# Side-chain swaps in a minibinder against a MarR family regulator

The target was a MarR family transcriptional regulator from Bacteroides.

Target sequence: MKTKLDEYVGYNIFVVASLLKRQIFRILSKQNINITPDQWIVLSYIWENDGQTISELVKNSNKDFANVTRIINKLVKLGYVIKEHSKEDGRSVIVYATKEARILEERLNDCWMKSVNISMKGLSKEEQDYLLLLLDRIKVNSLEFLEKDEINE

Starting binder sequence: GEERFLRVFEYYANRWDEMYEEFMDAWDELTPEEQEEMFERMDEMMEEFREAMDEAREEMEEEEEEEEEQ

In silico complex, binder last:
Amino acid sequence: MKTKLDEYVGYNIFVVASLLKRQIFRILSKQNINITPDQWIVLSYIWENDGQTISELVKNSNKDFANVTRIINKLVKLGYVIKEHSKEDGRSVIVYATKEARILEERLNDCWMKSVNISMKGLSKEEQDYLLLLLDRIKVNSLEFLEKDEINE
Amino acid sequence: GEERFLRVFEYYANRWDEMYEEFMDAWDELTPEEQEEMFERMDEMMEEFREAMDEAREEMEEEEEEEEEQ
């Protein structure tokens, strides 16, 4: 059963998400950081597990192969990623973050903290904790629905 | 009514996502001036989205008031 309030909440969640995407994008631009949020996401997977194959990155990021490959090639051109052929399987391509990417990580974390501070201004720690709890409950409910739909009851 | 409200939301949400993807794809090929113009276009789209949603919400509330008067 859906009510007028549920539709209003969904709209506001979308608006907030859209504003946060634009906000981080603008902060990156003002800092002359020349990567996009999507490129940042791919770098984050590489930072977490350096030395993955491109195939593993595709699987782990839930992005399609063409998109990941395009992002990796741009990151190589920018000097943030190195591609190497696997010694065991000469066909597999392995990706590593460069030293420059590690320096960029610190700048990106600063940008992220700046964005968070702007958005959370005036909210207490308790309010932020309650918001996280509510968002997590919504996320769990949505994931449960998507999982059941995928099983094809 | 509620159906129009949801259609307006879907329309502008999809338009926003498409515009955002276009900006991300083009970002590192744009000059700083072009990047600023893209942000201005995002502002305009968000303002148009909000106005359309407010209009659809007002129509939905007016329909509810008319039903209650019956």
């Amino acid at each position: 059963m859906k009510t007028k309030l549920d539709e209003y909440v969904g709209y506001n969640i979308f608006v907030v998400a859209s504003l946060l995407k634009r906000q981080i994008f603008r902060i990156l631009s003002k800092q002359n950081i020349n990567i996009t949020p999507d490129q940042w996401i791919v770098l984050s997977y590489i930072w977490e597990n350096d030395g993955q194959t491109i195939s593993e990155l595709v699987k782990n990021s839930n992005k399609d192969f063409a998109n990941v490959t395009r992002i990796i090639n741009k990151l190589v051109k920018l000097g943030y990623v190195i591609k190497e052929h696997s010694k065991e399987d000469g066909r597999s391509v392995i990706v590593y973050a460069t030293k420059e990417a590690r320096i960029l990580e610190e700048r990106l974390n600063d940008c992220w903290m700046k964005s968070v501070n702007i958005s959370m201004k005036g909210l207490s720690k308790e309010e932020q904790d309650y918001l996280l709890l509510l968002l997590d409950r919504i996320k769990v409910n949505s994931l449960e629905f998507l999982e059941k739909d995928e099983i094809n009851e | 009514g509620e159906e129009r409200f949801l259609r307006v939301f879907e329309y502008y949400a999809n338009r926003w996502d498409e515009m955002y993807e276009e900006f991300m794809d083009a970002w590192d090929e744009l000059t700083p001036e072009e990047q600023e113009e893209m942000f201005e276009r995002m502002d305009e789209m968000m303002e148009e989205f909000r106005e359309a949603m407010d209009e659809a919400r007002e129509e939905m509330e007016e329909e509810e008031e008319e039903e209650e008067e019956q």

All structures and outcomes below are computed predictions, and none was measured at the bench.

1. The paired swaps F5R and D17Q were predicted to impair binding. Both lay in the binder's first helix, where F5 had no steady partner and D17 only grazed target F14 and K21. The variant could not be placed reliably on the target, and such sparse contacts did not explain why. The starting design remained the running best.

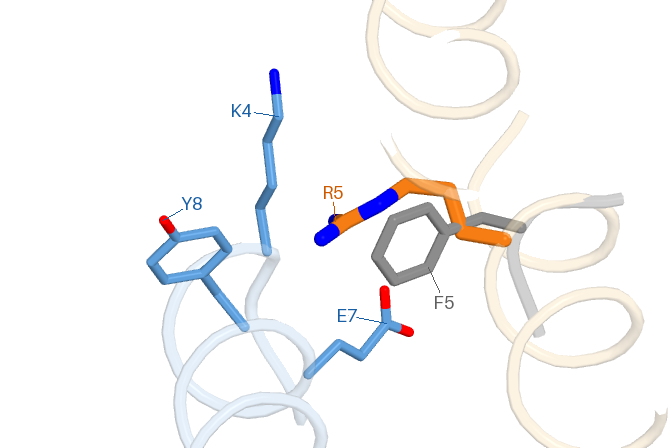
F5R near target K4, E7 and Y8, with the variant laid onto the earlier design's pose, the old side chain in gray, the new one in orange and target residues in blue. Here and below, any dashes link polar atoms that lie close in one sampled model; some don't hold up in repeat predictions, and the text doesn't count them.

2. Together, W16F, Y20L and E64R were predicted to be harmful. Binder W16 had rested against target F14 and S18, and binder Y20 against target K21, while E64 had no lasting contact. No dependable binding mode emerged. Shrinking both aromatic side chains may have loosened the first helix's fit, although neither swap was tested alone.

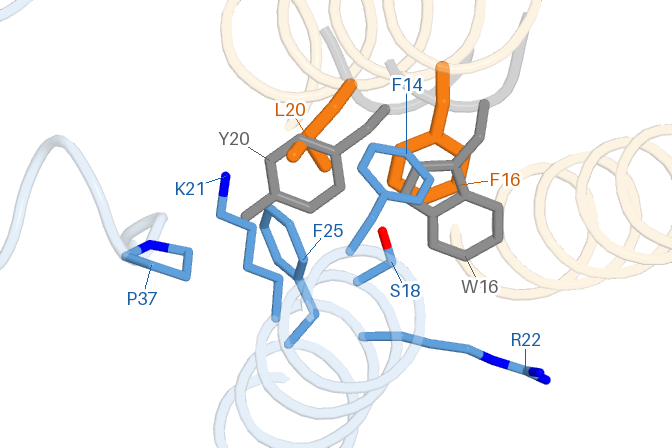
W16F and Y20L beside target F14, S18, K21, R22, F25 and P37.

3. F39E and E64D, in the second helix, were predicted to be harmless but brought no gain. Binder F39 had covered target R22, F25, R26 and S29. Glutamate gave up that packing and took over the salt bridge to R26 from binder E36, perhaps a roughly even trade. Position 64 stayed unengaged, and the variant was not kept.

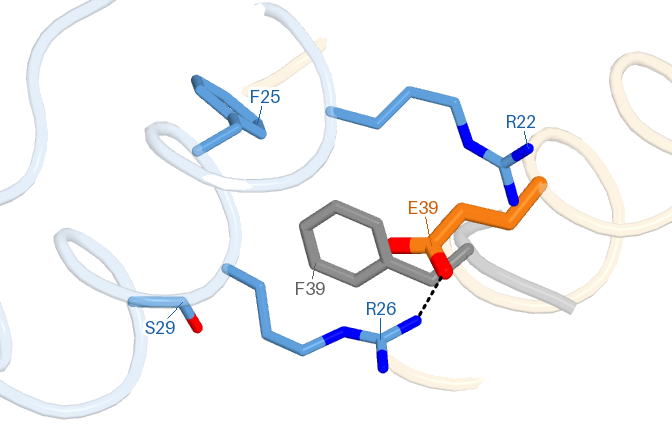
F39E with target R22, F25, R26 and S29.

4. With L6Q, E36D and R50S, predicted affinity was about the same, and the running best stood. Binder D36 preserved the salt bridge to target R26, suggesting that either acid could serve there. Binder Q6 merely brushed target E7, and binder S50, like the arginine before it, made only glancing contact with target Y11.

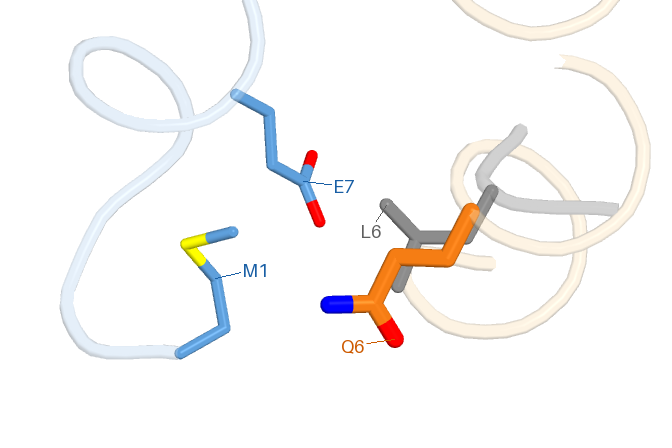
L6Q near target M1 and E7.

5. The combination of F9R, A13I and W27N was predicted to diminish binding. Binder F9 had packed against target Y11 and F14, binder A13 against F14, and binder W27 against target F25, S29 and T36. The variant had no trustworthy pose. Replacing aromatic rings with polar groups at both ends of the helix plausibly removed needed packing, and isoleucine may have crowded F14.

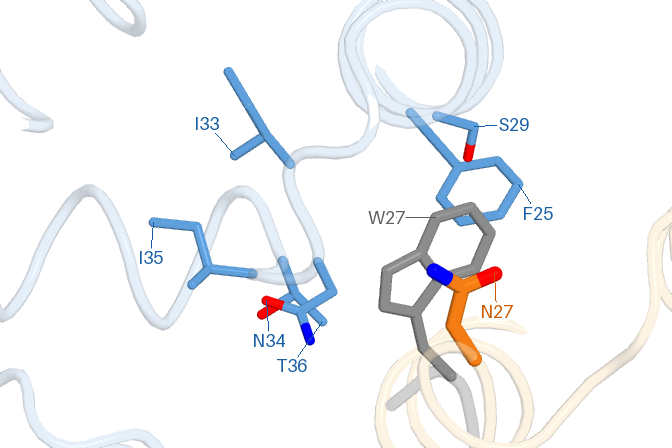
W27N among target F25, S29, I33, N34, I35 and T36.

6. Predicted affinity was lower for the variant carrying F5L, A13H and D43Q, whose position on the target was uncertain. Binder F5 had been unengaged. Histidine added bulk where binder A13 met target F14, and glutamine removed the charge that had paired binder D43 with target R22. Either change could have contributed.

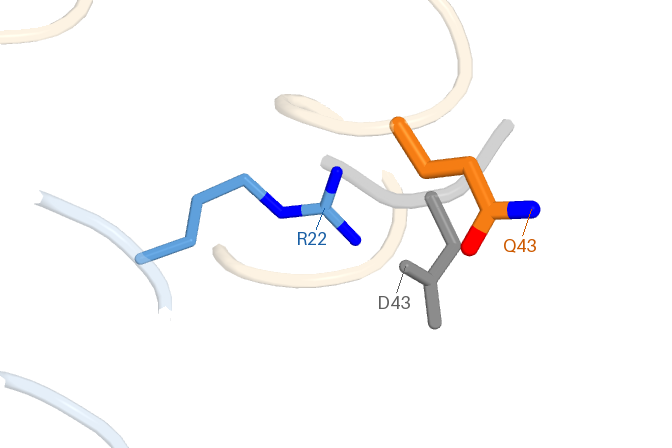
D43Q beside target R22.

7. The single swap M24E was predicted to boost binding greatly. In the first helix, binder M24 had simply leaned on target P37. Glutamate packed against target T36 and D38 and hydrogen-bonded to T36 and the backbone of D38, while binder Y20 gained contact with target F25. A carboxylate is well suited to the exposed backbone NH groups at the start of a helix, and these bonds apparently outweighed the nearby negative charge of D38. This variant became the running best.

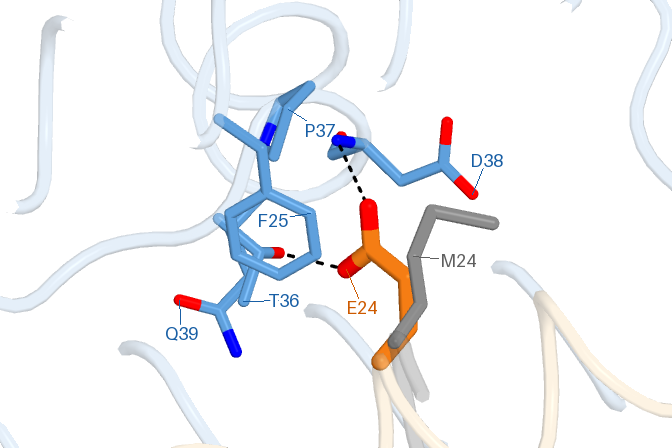
M24E with target F25, T36, P37, D38 and Q39.

8. E24I, D43S and R50E were predicted to be very harmful as a set. Isoleucine could not make the side-chain hydrogen bonds of binder E24, and serine lacked the charge with which binder D43 held target R22. Binder R50 had only skimmed target L5 and Y11. No reliable pose remained. Given the previous variant, losing E24 was a likely cause, though perhaps not the only one.

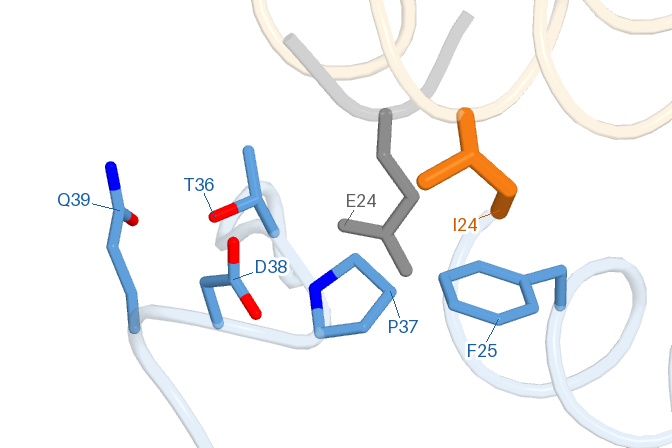
E24I with target F25, T36, P37, D38 and Q39.

9. D25E and W27Y were predicted to improve binding. The longer binder E25 kept the salt bridge to target R70 and a backbone hydrogen bond to target K74, and now also packed along R70. Binder Y27 retained tryptophan's contacts with target F25 and T36 and added a hydrogen bond to target S29. Farther away, binder F5 reached target E7 and Y11, and binder M60 reached target K4. Both swaps entered the running best, their separate contributions unknown.

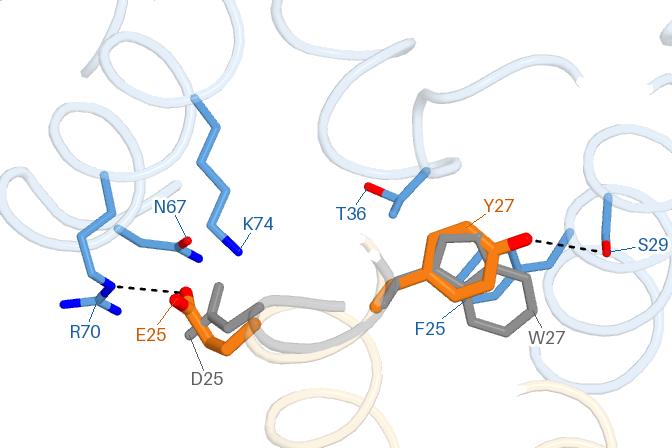
W27Y and D25E with target F25, S29, T36, N67, R70 and K74.

10. L6D, F23L and E25D were predicted to impair binding and were discarded. Binder L6 had packed against target E7, so aspartate set like charges side by side. Binder D25 kept its salt bridge to target R70 but lost the packing, whereas binder L23 still touched target F25. Repulsion and the shorter reach at position 25 were both plausible costs.

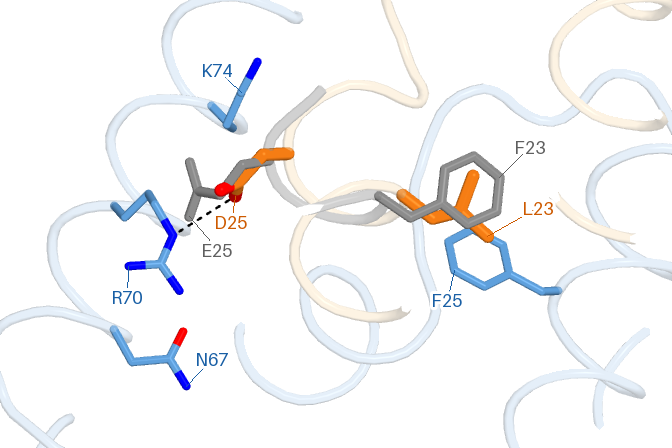
E25D and F23L with target F25, N67, R70 and K74.

11. Predicted affinity barely moved with A26F and E64D, and neither was retained. Binder position 26 had no steady contact as alanine or phenylalanine, so the added ring found no partner. Binder E64 had by now formed a salt bridge with target K4, which aspartate maintained with some added packing.

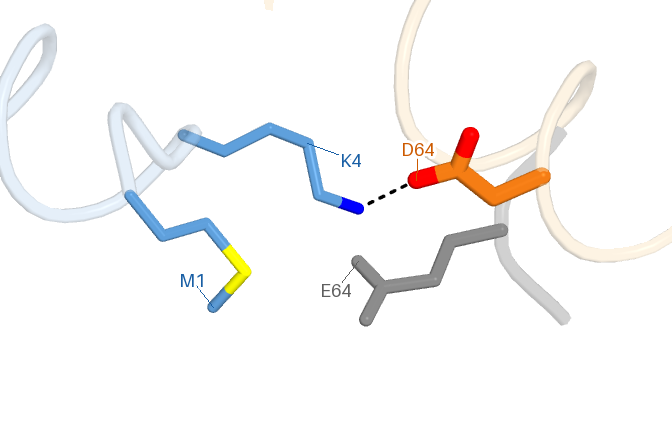
E64D near target M1 and K4.

12. A variant with W16H, D43E and F49M was predicted to diminish binding. Binder H16 kept tryptophan's packing on target F14 and S18 and its hydrogen bond to S18, and binder M49 still met target Y11 and F14. The salt bridge from binder position 43 moved from target R22 to R26. Elsewhere, binder E24 lost its bond to the target D38 backbone and binder E25 its packing on target R70, which may have outweighed new contacts made by binder Y27.

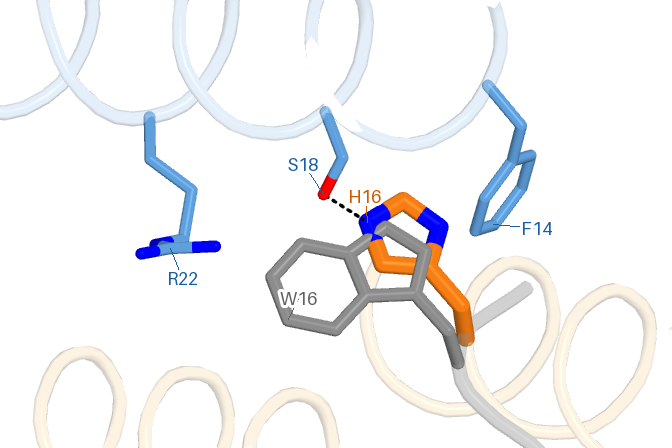
W16H beside target F14, S18 and R22.

13. Predicted affinity was far lower with Y20F, F49Y and R50D. Binder F20 touched target S18 and K21 but left F25, and binder Y49 kept target Y11 but exchanged F14 for V15. Binder D50 lost even arginine's faint contacts. Hydrogen bonds from binder W16 to target S18 and from binder Y27 to the target S29 side chain also disappeared. Poorer coverage of the target's F14 and F25 rings may have contributed.

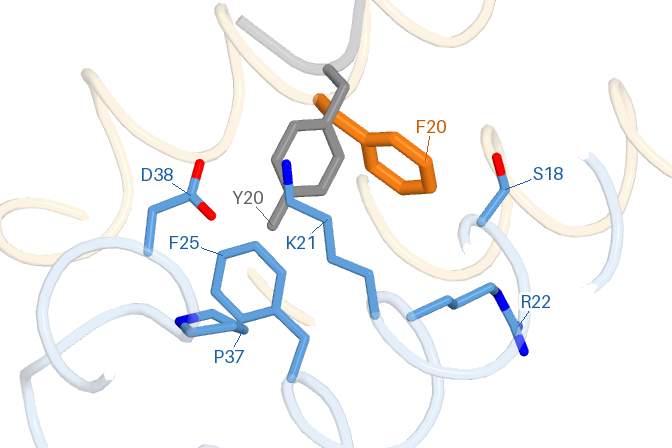
Y20F with target S18, K21, R22, F25, P37 and D38.

14. On its own, W16H was predicted to be harmful. Histidine again kept the contacts with target F14 and S18, so the local pattern did not explain the decline. Binder Y27 gained contacts with the target's I33–N34 loop but lost its hydrogen bond to S29, while binder E25 and M46 lost packing on target R70 and V15, respectively. The smaller ring may have altered how the binder sat.

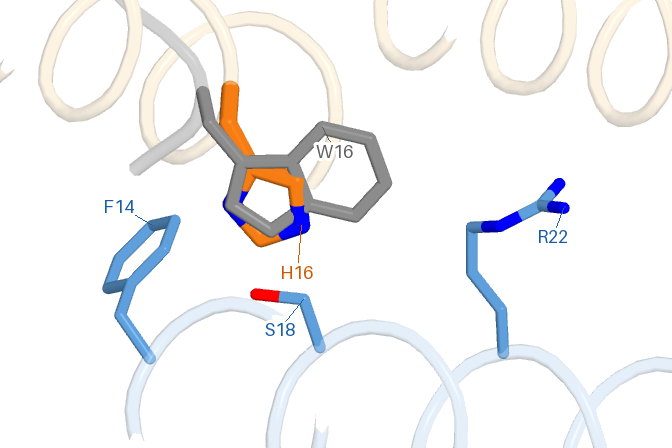
W16H with target F14, S18 and R22.

15. W16H combined with Y20M and F23L was predicted to be helpful. Binder H16 held target F14 and S18, and binder L23 stayed on target F25. Binder M20 kept tyrosine's contacts with target K21 and F25 and also reached R22. Binder E24 gained a salt bridge to K21 and packing on F25. Since W16H alone had been unfavorable, the benefit depended on one or both companions; flexible methionine perhaps let the helix settle more closely. All three swaps joined the running best.

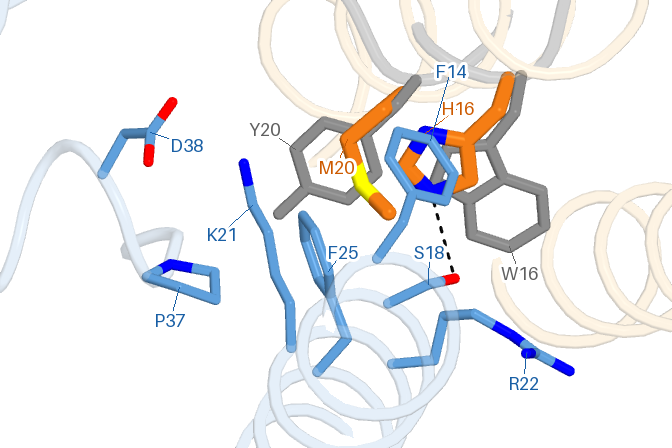
Y20M and W16H with target F14, S18, K21, R22, F25, P37 and D38.

16. Y27K and F39M were predicted to impair binding severely. Binder Y27 had spread across target F25, S29 and the N34–T36 loop, hydrogen-bonding to the backbones of S29 and I33. Lysine kept part of this but lost S29 and N34. Binder M39 held target F25 and gained R22, but gave up R26 and S29. Because F39E had been tolerated in an earlier background, losing the ring at position 27 was the stronger suspect.

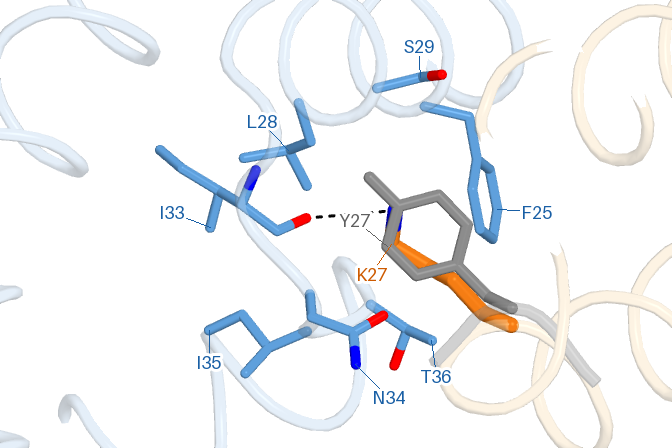
Y27K among target F25, L28, S29, I33, N34, I35 and T36.

17. Predicted affinity was higher with D43E, D54E and R57V, all in the second helix. Binder D43 had bridged target R22 and R26, whereas glutamate paired only with R26. Binder V57 gave up arginine's hydrogen bond to target Y8 but packed on both Y8 and L5. Binder E54, whose predecessor had no steady partner, also reached L5, as did binder M53. Better burial of this leucine probably helped, although no swap was isolated. The variant became the running best.

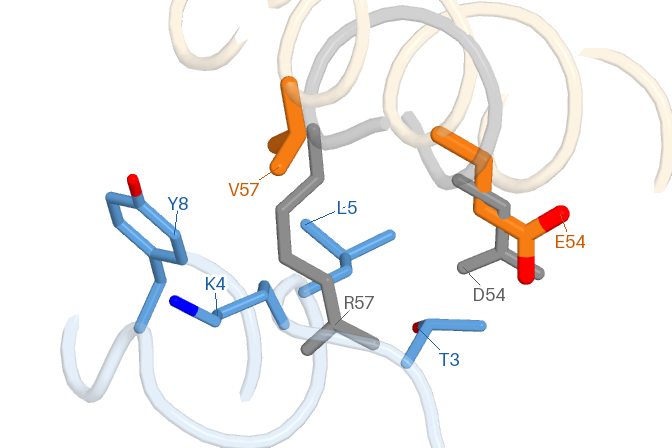
R57V and D54E with target T3, K4, L5 and Y8.

18. E40L was predicted to be harmless, with no gain, and was not adopted. Glutamate and leucine at this binder position both only grazed target R26, so neither charge nor nonpolar bulk seemed to matter there.

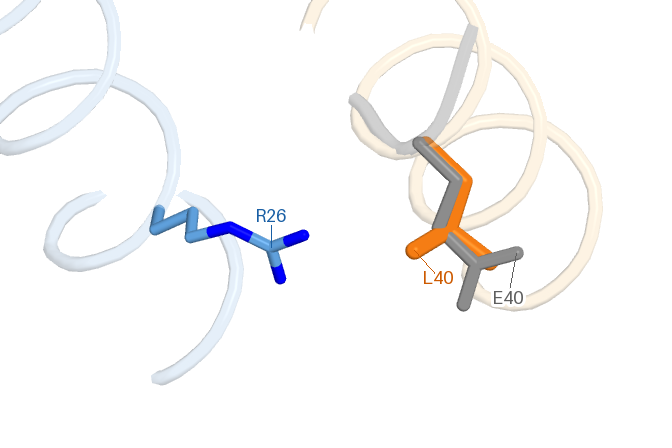
E40L near target R26.

The best design overall was variant 17, carrying W16H, Y20M, F23L, M24E, D25E, W27Y, D43E, D54E and R57V. Its interface was confidently modelled, and its predicted affinity was far higher than that of the starting design.

Final binder sequence: GEERFLRVFEYYANRHDEMMEELEEAYDELTPEEQEEMFERMEEMMEEFREAMEEAVEEMEEEEEEEEEQ

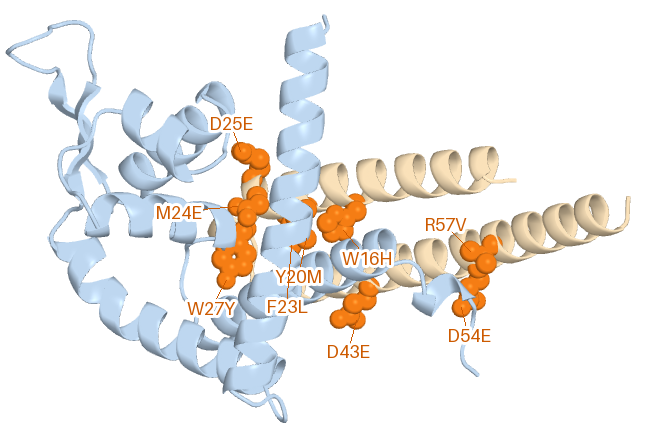
The whole final complex, with the target in pale blue, the binder in pale orange and side chains that differ from the start as orange spheres.

Above all, the predictions favored glutamate at binder position 24, bonded to target T36 and the D38 backbone and paired with K21. They also favored tyrosine at binder 27 against target S29 and the I33–T36 loop, and glutamate at binder 25 along target R70. Acids at binder 28, at 36 and 43, and at 61 complemented target K74, R26 and K4, respectively.

The favored packing was largely nonpolar. Binder M20, L23 and F39 surrounded target F25; binder F9, A13 and F49 covered the target's Y11–F14 patch; and binder M53 and V57, joined by E54, covered the target's L5–Y8 patch. Histidine at binder 16 was favored only alongside M20 and L23. Swaps at binder 26, 40 and 64 offered little.

Though mostly from combined swaps, the predictions argued against isoleucine at binder 24, asparagine or lysine at 27, bulk at 13, loss of the acid at 43, replacement of F9 or F49, and a negative charge at binder 6 facing target E7.